The target is an arthropod NTF2-related export protein.

Target sequence: MTAPALNPQYDTIGKSFITQYYGFFDDVNQRGNLANFYNEEKSMMTFEGQQFLGRTKIMEKFQGLTFQKIQHLITATDCQPMFDGGIMIVVLGQLKTDDDPPHSFNQVFILKPIGDSFYLEHDIFRLALHHC

Starting minibinder sequence: MTEEMKQFAAAFLALFTVHAKAIKDKKDKKRLYKYVKKIIKYRRAGDDAAAKKLVKYHSKAIKLLKKVGFSDKQIDALYELLDIFKELVRKS

This is the structural model for those sequences.
């Protein structure tokens, strides 16, 4: 068995993954199940410049966010295949929390193969800052 | 089965496993895990007959998720994946 090759279906898989991910995130009853996308040893999230290592710390950060309702409104998704069989996913969208005005955000995911499956090895989230 | 088909099956497996863990009804959860077990079996078998079985069990899994009440957006995205997988199987 050689190392995994480029995933020729990277775009469709990445976009479907993002649809599922935000579907879980935006549903208060399913949000806790986001843990199942992350690995305890290999996953890292950077959230507004702060680092969280492993599923447990990542989910603790999500549990500490203060909103009742949230919706991720995706405006663009870009995917690229990686030579290890992974998929880099870059998301541009708007985040709507409670009755607040929407805020633009950017998020980067790195999906990596593990066994017969995939997990999020990297997750980088930022609200987009505008000078105008 | 091609590597492309195997990678699709891996993506489906990841997604169905996450959805199975999220299902509250124990009978529906158990049924989805049965489909996941079939998907693992046929992905590992890897022959042309297994590819056709994967189409069957991916379809059954998505149908179950729809009945359980996952969002239309989530279900549509899964059917889009399945349509592409079906085309790969047909061409092989």

Every structure and binding outcome described here is a computed prediction, with no measurement behind it.

## Candidate 1: E4F/A10N

With the binder mutations E4F/A10N, computed binding goes down. In helix 1, E4 touches target P8 and hydrogen-bonds to target Q9, whereas phenylalanine keeps only P8. A10 rests against target F118, which asparagine only grazes. Either loss could matter, and the starting design remains the parent sequence.

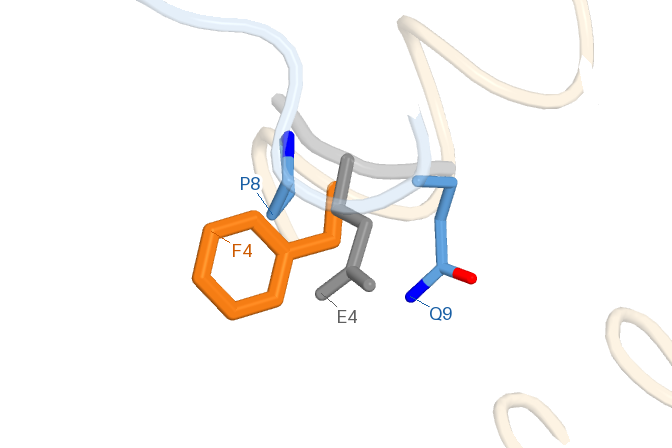
E4F beside target P8 and Q9, with the old side chain gray, the new one orange and target residues blue. Each close-up shows one of several predicted models, with close polar atoms joined by dashes; the text follows the consensus of the predictions, so the two can differ.

## Candidate 2: A10I/A22H

Predicted affinity is much lower for A10I/A22H. The original alanines fit against the target, A10 at F118 and A22 at F24 and N33. Larger side chains may crowd these sites, but the complex cannot be modelled reliably, so the cause stays uncertain.

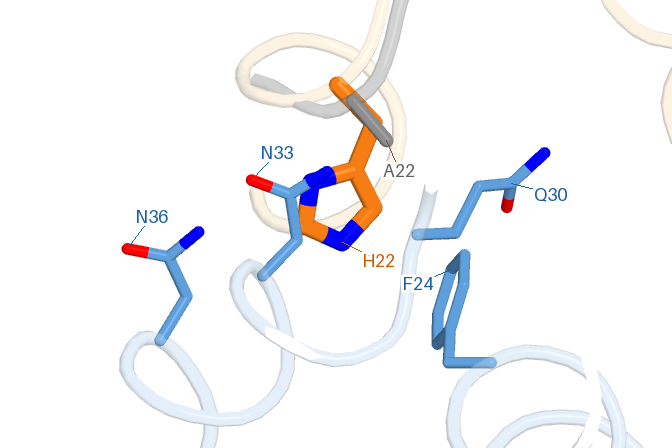
A22H with target F24, Q30, N33 and N36.

## Candidate 3: E4D/Q7E

E4D/Q7E leaves predicted binding essentially unchanged. The shorter D4 stays on target P8 but loses target Q9, while E7 adds a hydrogen bond to target N7, which glutamine already touches. The two effects may cancel, and the pair is not kept.

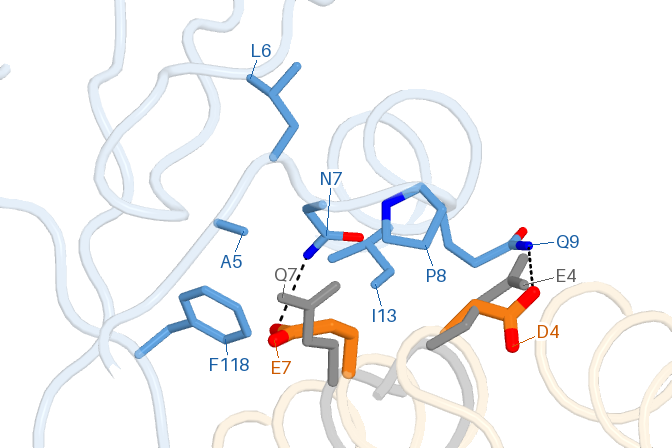
E4D/Q7E near target N7, P8 and Q9.

## Candidate 4: L65G

The L65G variant is predicted to bind more weakly. Neither residue at this helix 3 position has a lasting contact with the target, yet binder H19 loses its packing against target Q20, and binder A22 and F70 lose target F24. Flexible glycine may loosen the fold that positions these residues.

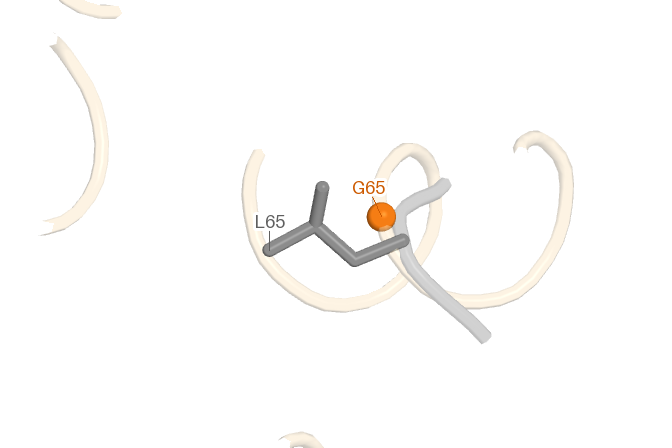
L65G, with no target residue near enough to be drawn.

## Candidate 5: L13I

Predicted binding is improved by L13I, which joins the parent sequence. Both leucine and isoleucine lie against target D116 from helix 1, but now binder I40 reaches that loop residue too. Isoleucine branches closer to the backbone, and this shape may help the neighboring side chains settle around the loop.

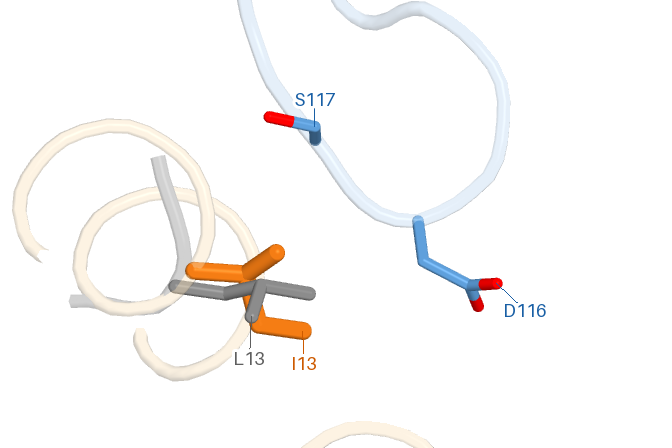
L13I next to target D116 and S117.

## Candidate 6: L81Y

L81Y lowers predicted affinity. In helix 4, tyrosine meets target T12, I13 and S16, just as leucine does. Elsewhere, binder F8 gains target T12 and binder K73 loses target T19. The larger ring may shift the fit along this target helix, though the contacts give no clear explanation.

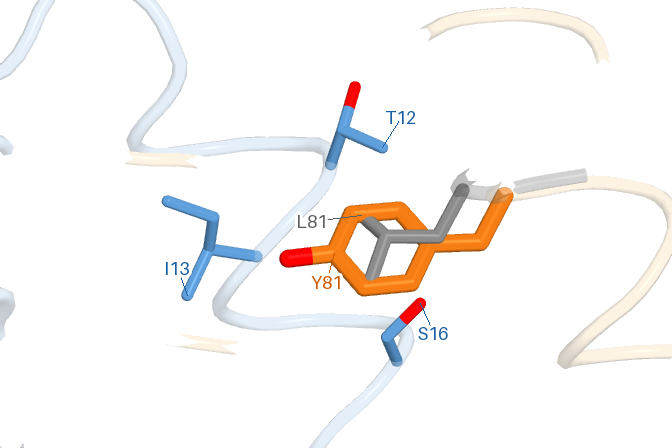
L81Y facing target T12, I13 and S16.

## Candidate 7: Q7H

Computed binding goes down with Q7H. In the current parent sequence, Q7 both touches and hydrogen-bonds to target N7. Histidine keeps the contact but not the bond, perhaps because its rigid ring cannot place a polar atom where glutamine or glutamate can.

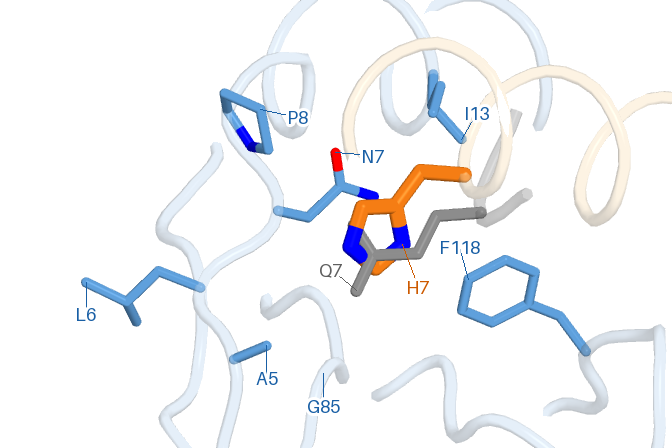
Q7H near target L6, N7 and P8.

## Candidate 8: R43Y

With R43Y, predicted binding is reduced. R43 extends from helix 2 to form a salt bridge with target D116. Tyrosine still touches the aspartate but has no positive charge to pair with it, and binder I40 also loses its contact there. Charge appears to matter more here than contact alone.

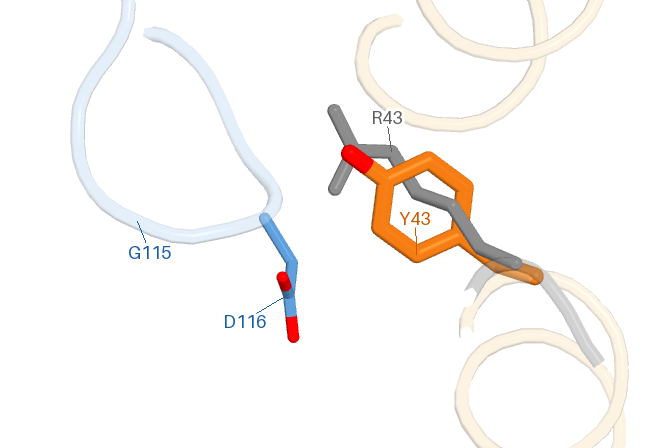
R43Y alongside target G115 and D116.

## Candidate 9: A77L/L88Y

The helix 4 pair A77L/L88Y is predicted to bind much more weakly. L77 touches target T19, as alanine does, and Y88 hydrogen-bonds to target Q9, which leucine hardly reaches. However, binder E4 loses its own bond to Q9, and binder L78 comes away from target Q20. A new hydrogen bond may simply displace an existing one, though either mutation could be responsible.

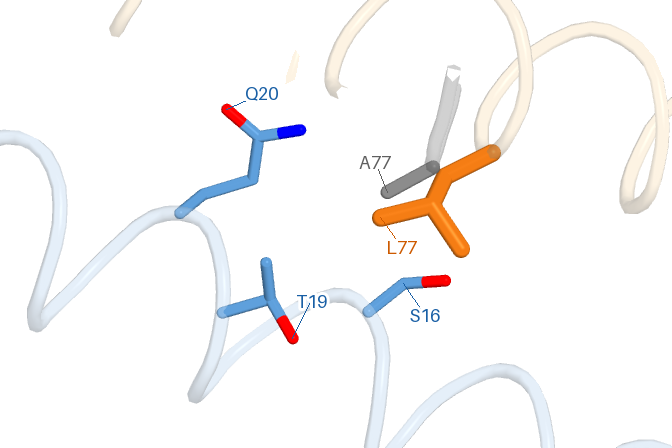
A77L with target S16, T19 and Q20.

## Candidate 10: K73R/A77L

K73R/A77L sends computed binding sharply down. Both positions contact target T19 before and after, but binder L78 again loses target Q20. Since this candidate shares A77L with the previous one, extra bulk at 77 may be holding helix 4 away from the target. That mutation is not tested alone, so the inference is tentative.

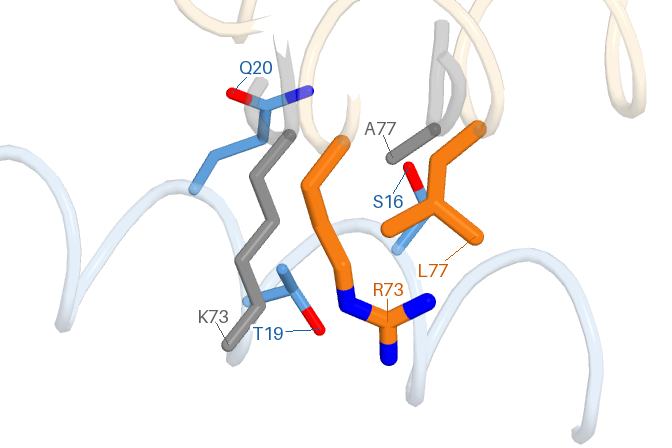
K73R/A77L opposite target S16, T19 and Q20.

## Candidate 11: Q7M/R43M

For Q7M/R43M, predicted affinity is far lower. M7 spreads over target A5, L6 and N7 but gives up glutamine's hydrogen bond. M43 loses the salt bridge and makes no consistent target contact, while binder I13 and I40 both separate from target D116. Wider nonpolar contact seems a poor exchange for these polar interactions, although the two mutations cannot be judged separately.

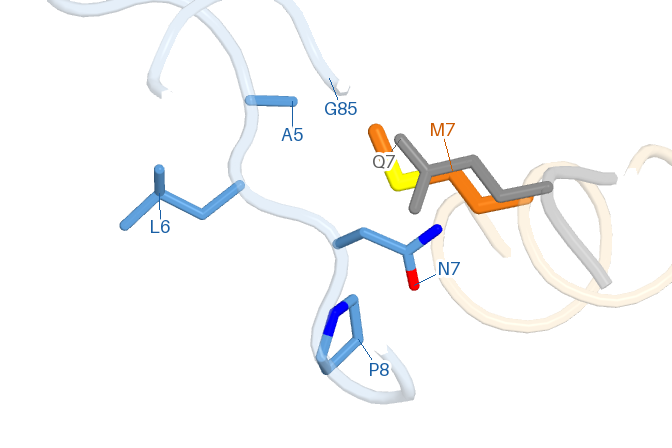
Q7M beside target A5, L6 and N7.

## Candidate 12: E4D/A10R

Computed binding goes up with E4D/A10R, and both mutations enter the parent sequence. This time D4 retains glutamate's contacts, including the hydrogen bond to target Q9. Where A10 touches only target S117 and F118, arginine also reaches P113 and D116 and hydrogen-bonds to the backbone of G115 and S117. Its long chain and multiple donors plausibly suit this loop, although a contribution from D4 cannot be excluded.

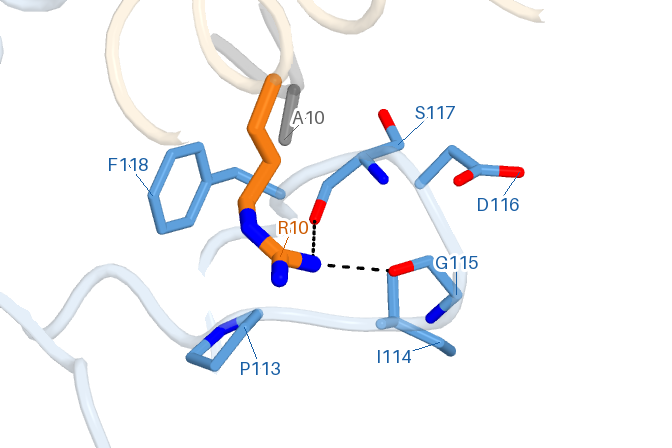
A10R along the target segment from P113 to F118.

## Candidate 13: A14P

A14P greatly reduces predicted binding. Proline keeps alanine's contacts with target S117 and F118 but loses target F17. Along helix 1, binder D4 also loses its bond to target Q9, and binder F8 and L15 each lose a contact. Proline lacks the backbone NH used in helical hydrogen bonding, so it probably distorts the helix.

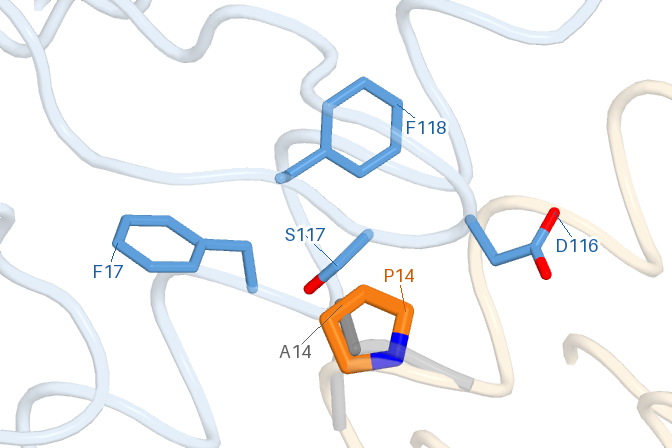
A14P among target F17, S117 and F118.

## Candidate 14: K21L/L81Y

A binder carrying K21L/L81Y is predicted to bind far more weakly. L21 adds target N33 to lysine's contact with N36, and Y81 covers target T12, I13 and S16, where the parent's leucine now touches only S16. Meanwhile, binder A22 loses target F24 and N33. L81Y was unfavorable alone in an earlier parent sequence and likely contributes, but the role of K21L is unresolved.

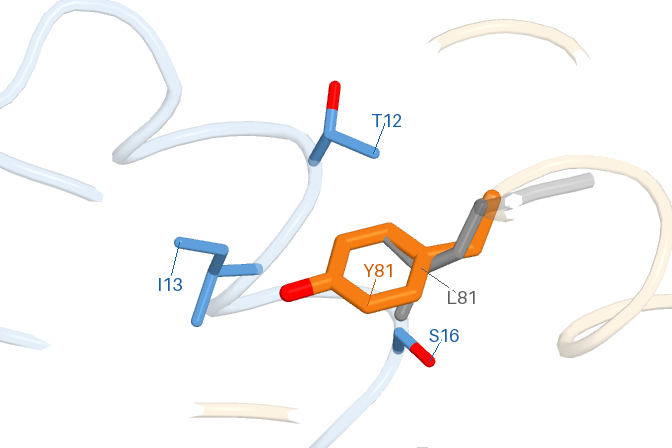
L81Y and target residues T12, I13 and S16.

## Candidate 15: V18H

Predicted affinity is much lower after V18H. Both side chains sit against target F24, N36 and F37, and histidine even adds a hydrogen bond to the N36 backbone. The contacts alone do not explain the drop. Burying a larger, polar ring beside two phenylalanines may cost more than the bond returns.

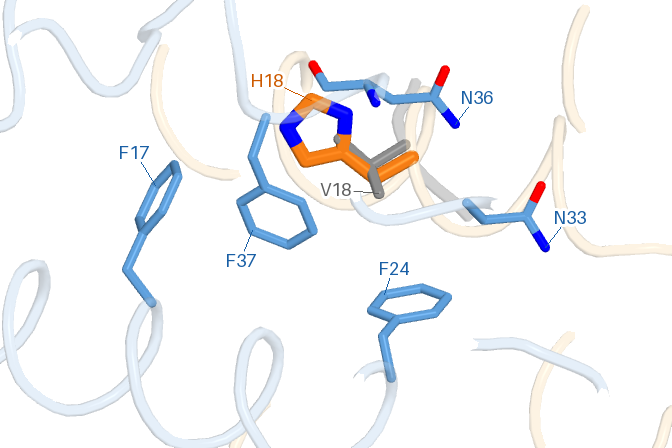
V18H near target F24, N36 and F37.

## Candidate 16: A14F

The A14F variant is predicted to bind more tightly and is carried forward. Alanine contacts target F17, S117 and F118, while phenylalanine reaches F17, F37, L111, F118 and Y119. The ring appears to fill a largely aromatic pocket that a methyl group leaves partly empty, and unlike proline it is compatible with a regular helix.

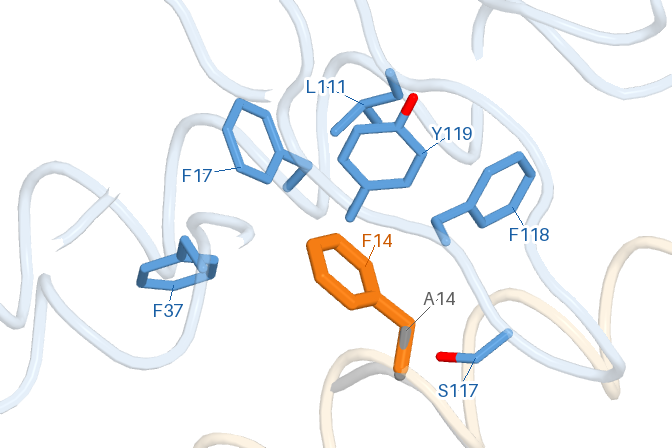
A14F amid target F17, F37, L111, F118 and Y119.

## The resulting design

The best design of the series carries E4D/A10R/L13I/A14F. Its predicted affinity is much higher than that of the starting design, and its interface is modelled with confidence.

Final sequence: MTEDMKQFARAFIFLFTVHAKAIKDKKDKKRLYKYVKKIIKYRRAGDDAAAKKLVKYHSKAIKLLKKVGFSDKQIDALYELLDIFKELVRKS

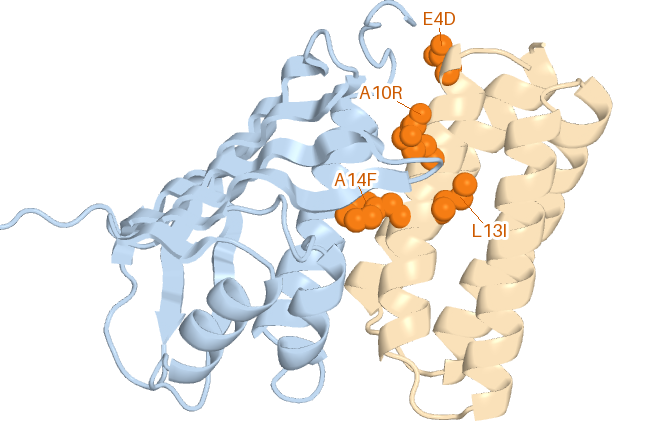
The final complex, with the target pale blue, the binder pale orange and side chains that differ from the start as orange spheres.

## What the predictions favor

Binder helix 1 carries much of the interface. The predictions favor hydrophobic side chains sized to their sites: an aromatic ring at 14 for the pocket around target F17 and F118, and a compact valine at 18 against target F24 and F37.

Around target D116, they favor positive charge and hydrogen-bond donors, supplied by binder R43, R44 and R10, with isoleucine at 13 alongside. Near the target's N-terminus, the preferred designs keep an acidic residue at binder position 4 and glutamine at 7, bonded to target Q9 and N7 respectively.

On helix 4, alanine at 77 and leucine at 81 are the safer choices over the bulkier residues tried, though the evidence at 77 comes only from paired mutations. The predictions also argue against proline at 14, histidine at 7 or 18, removing the charge at 43, and glycine at 65, even though that position lies outside the interface.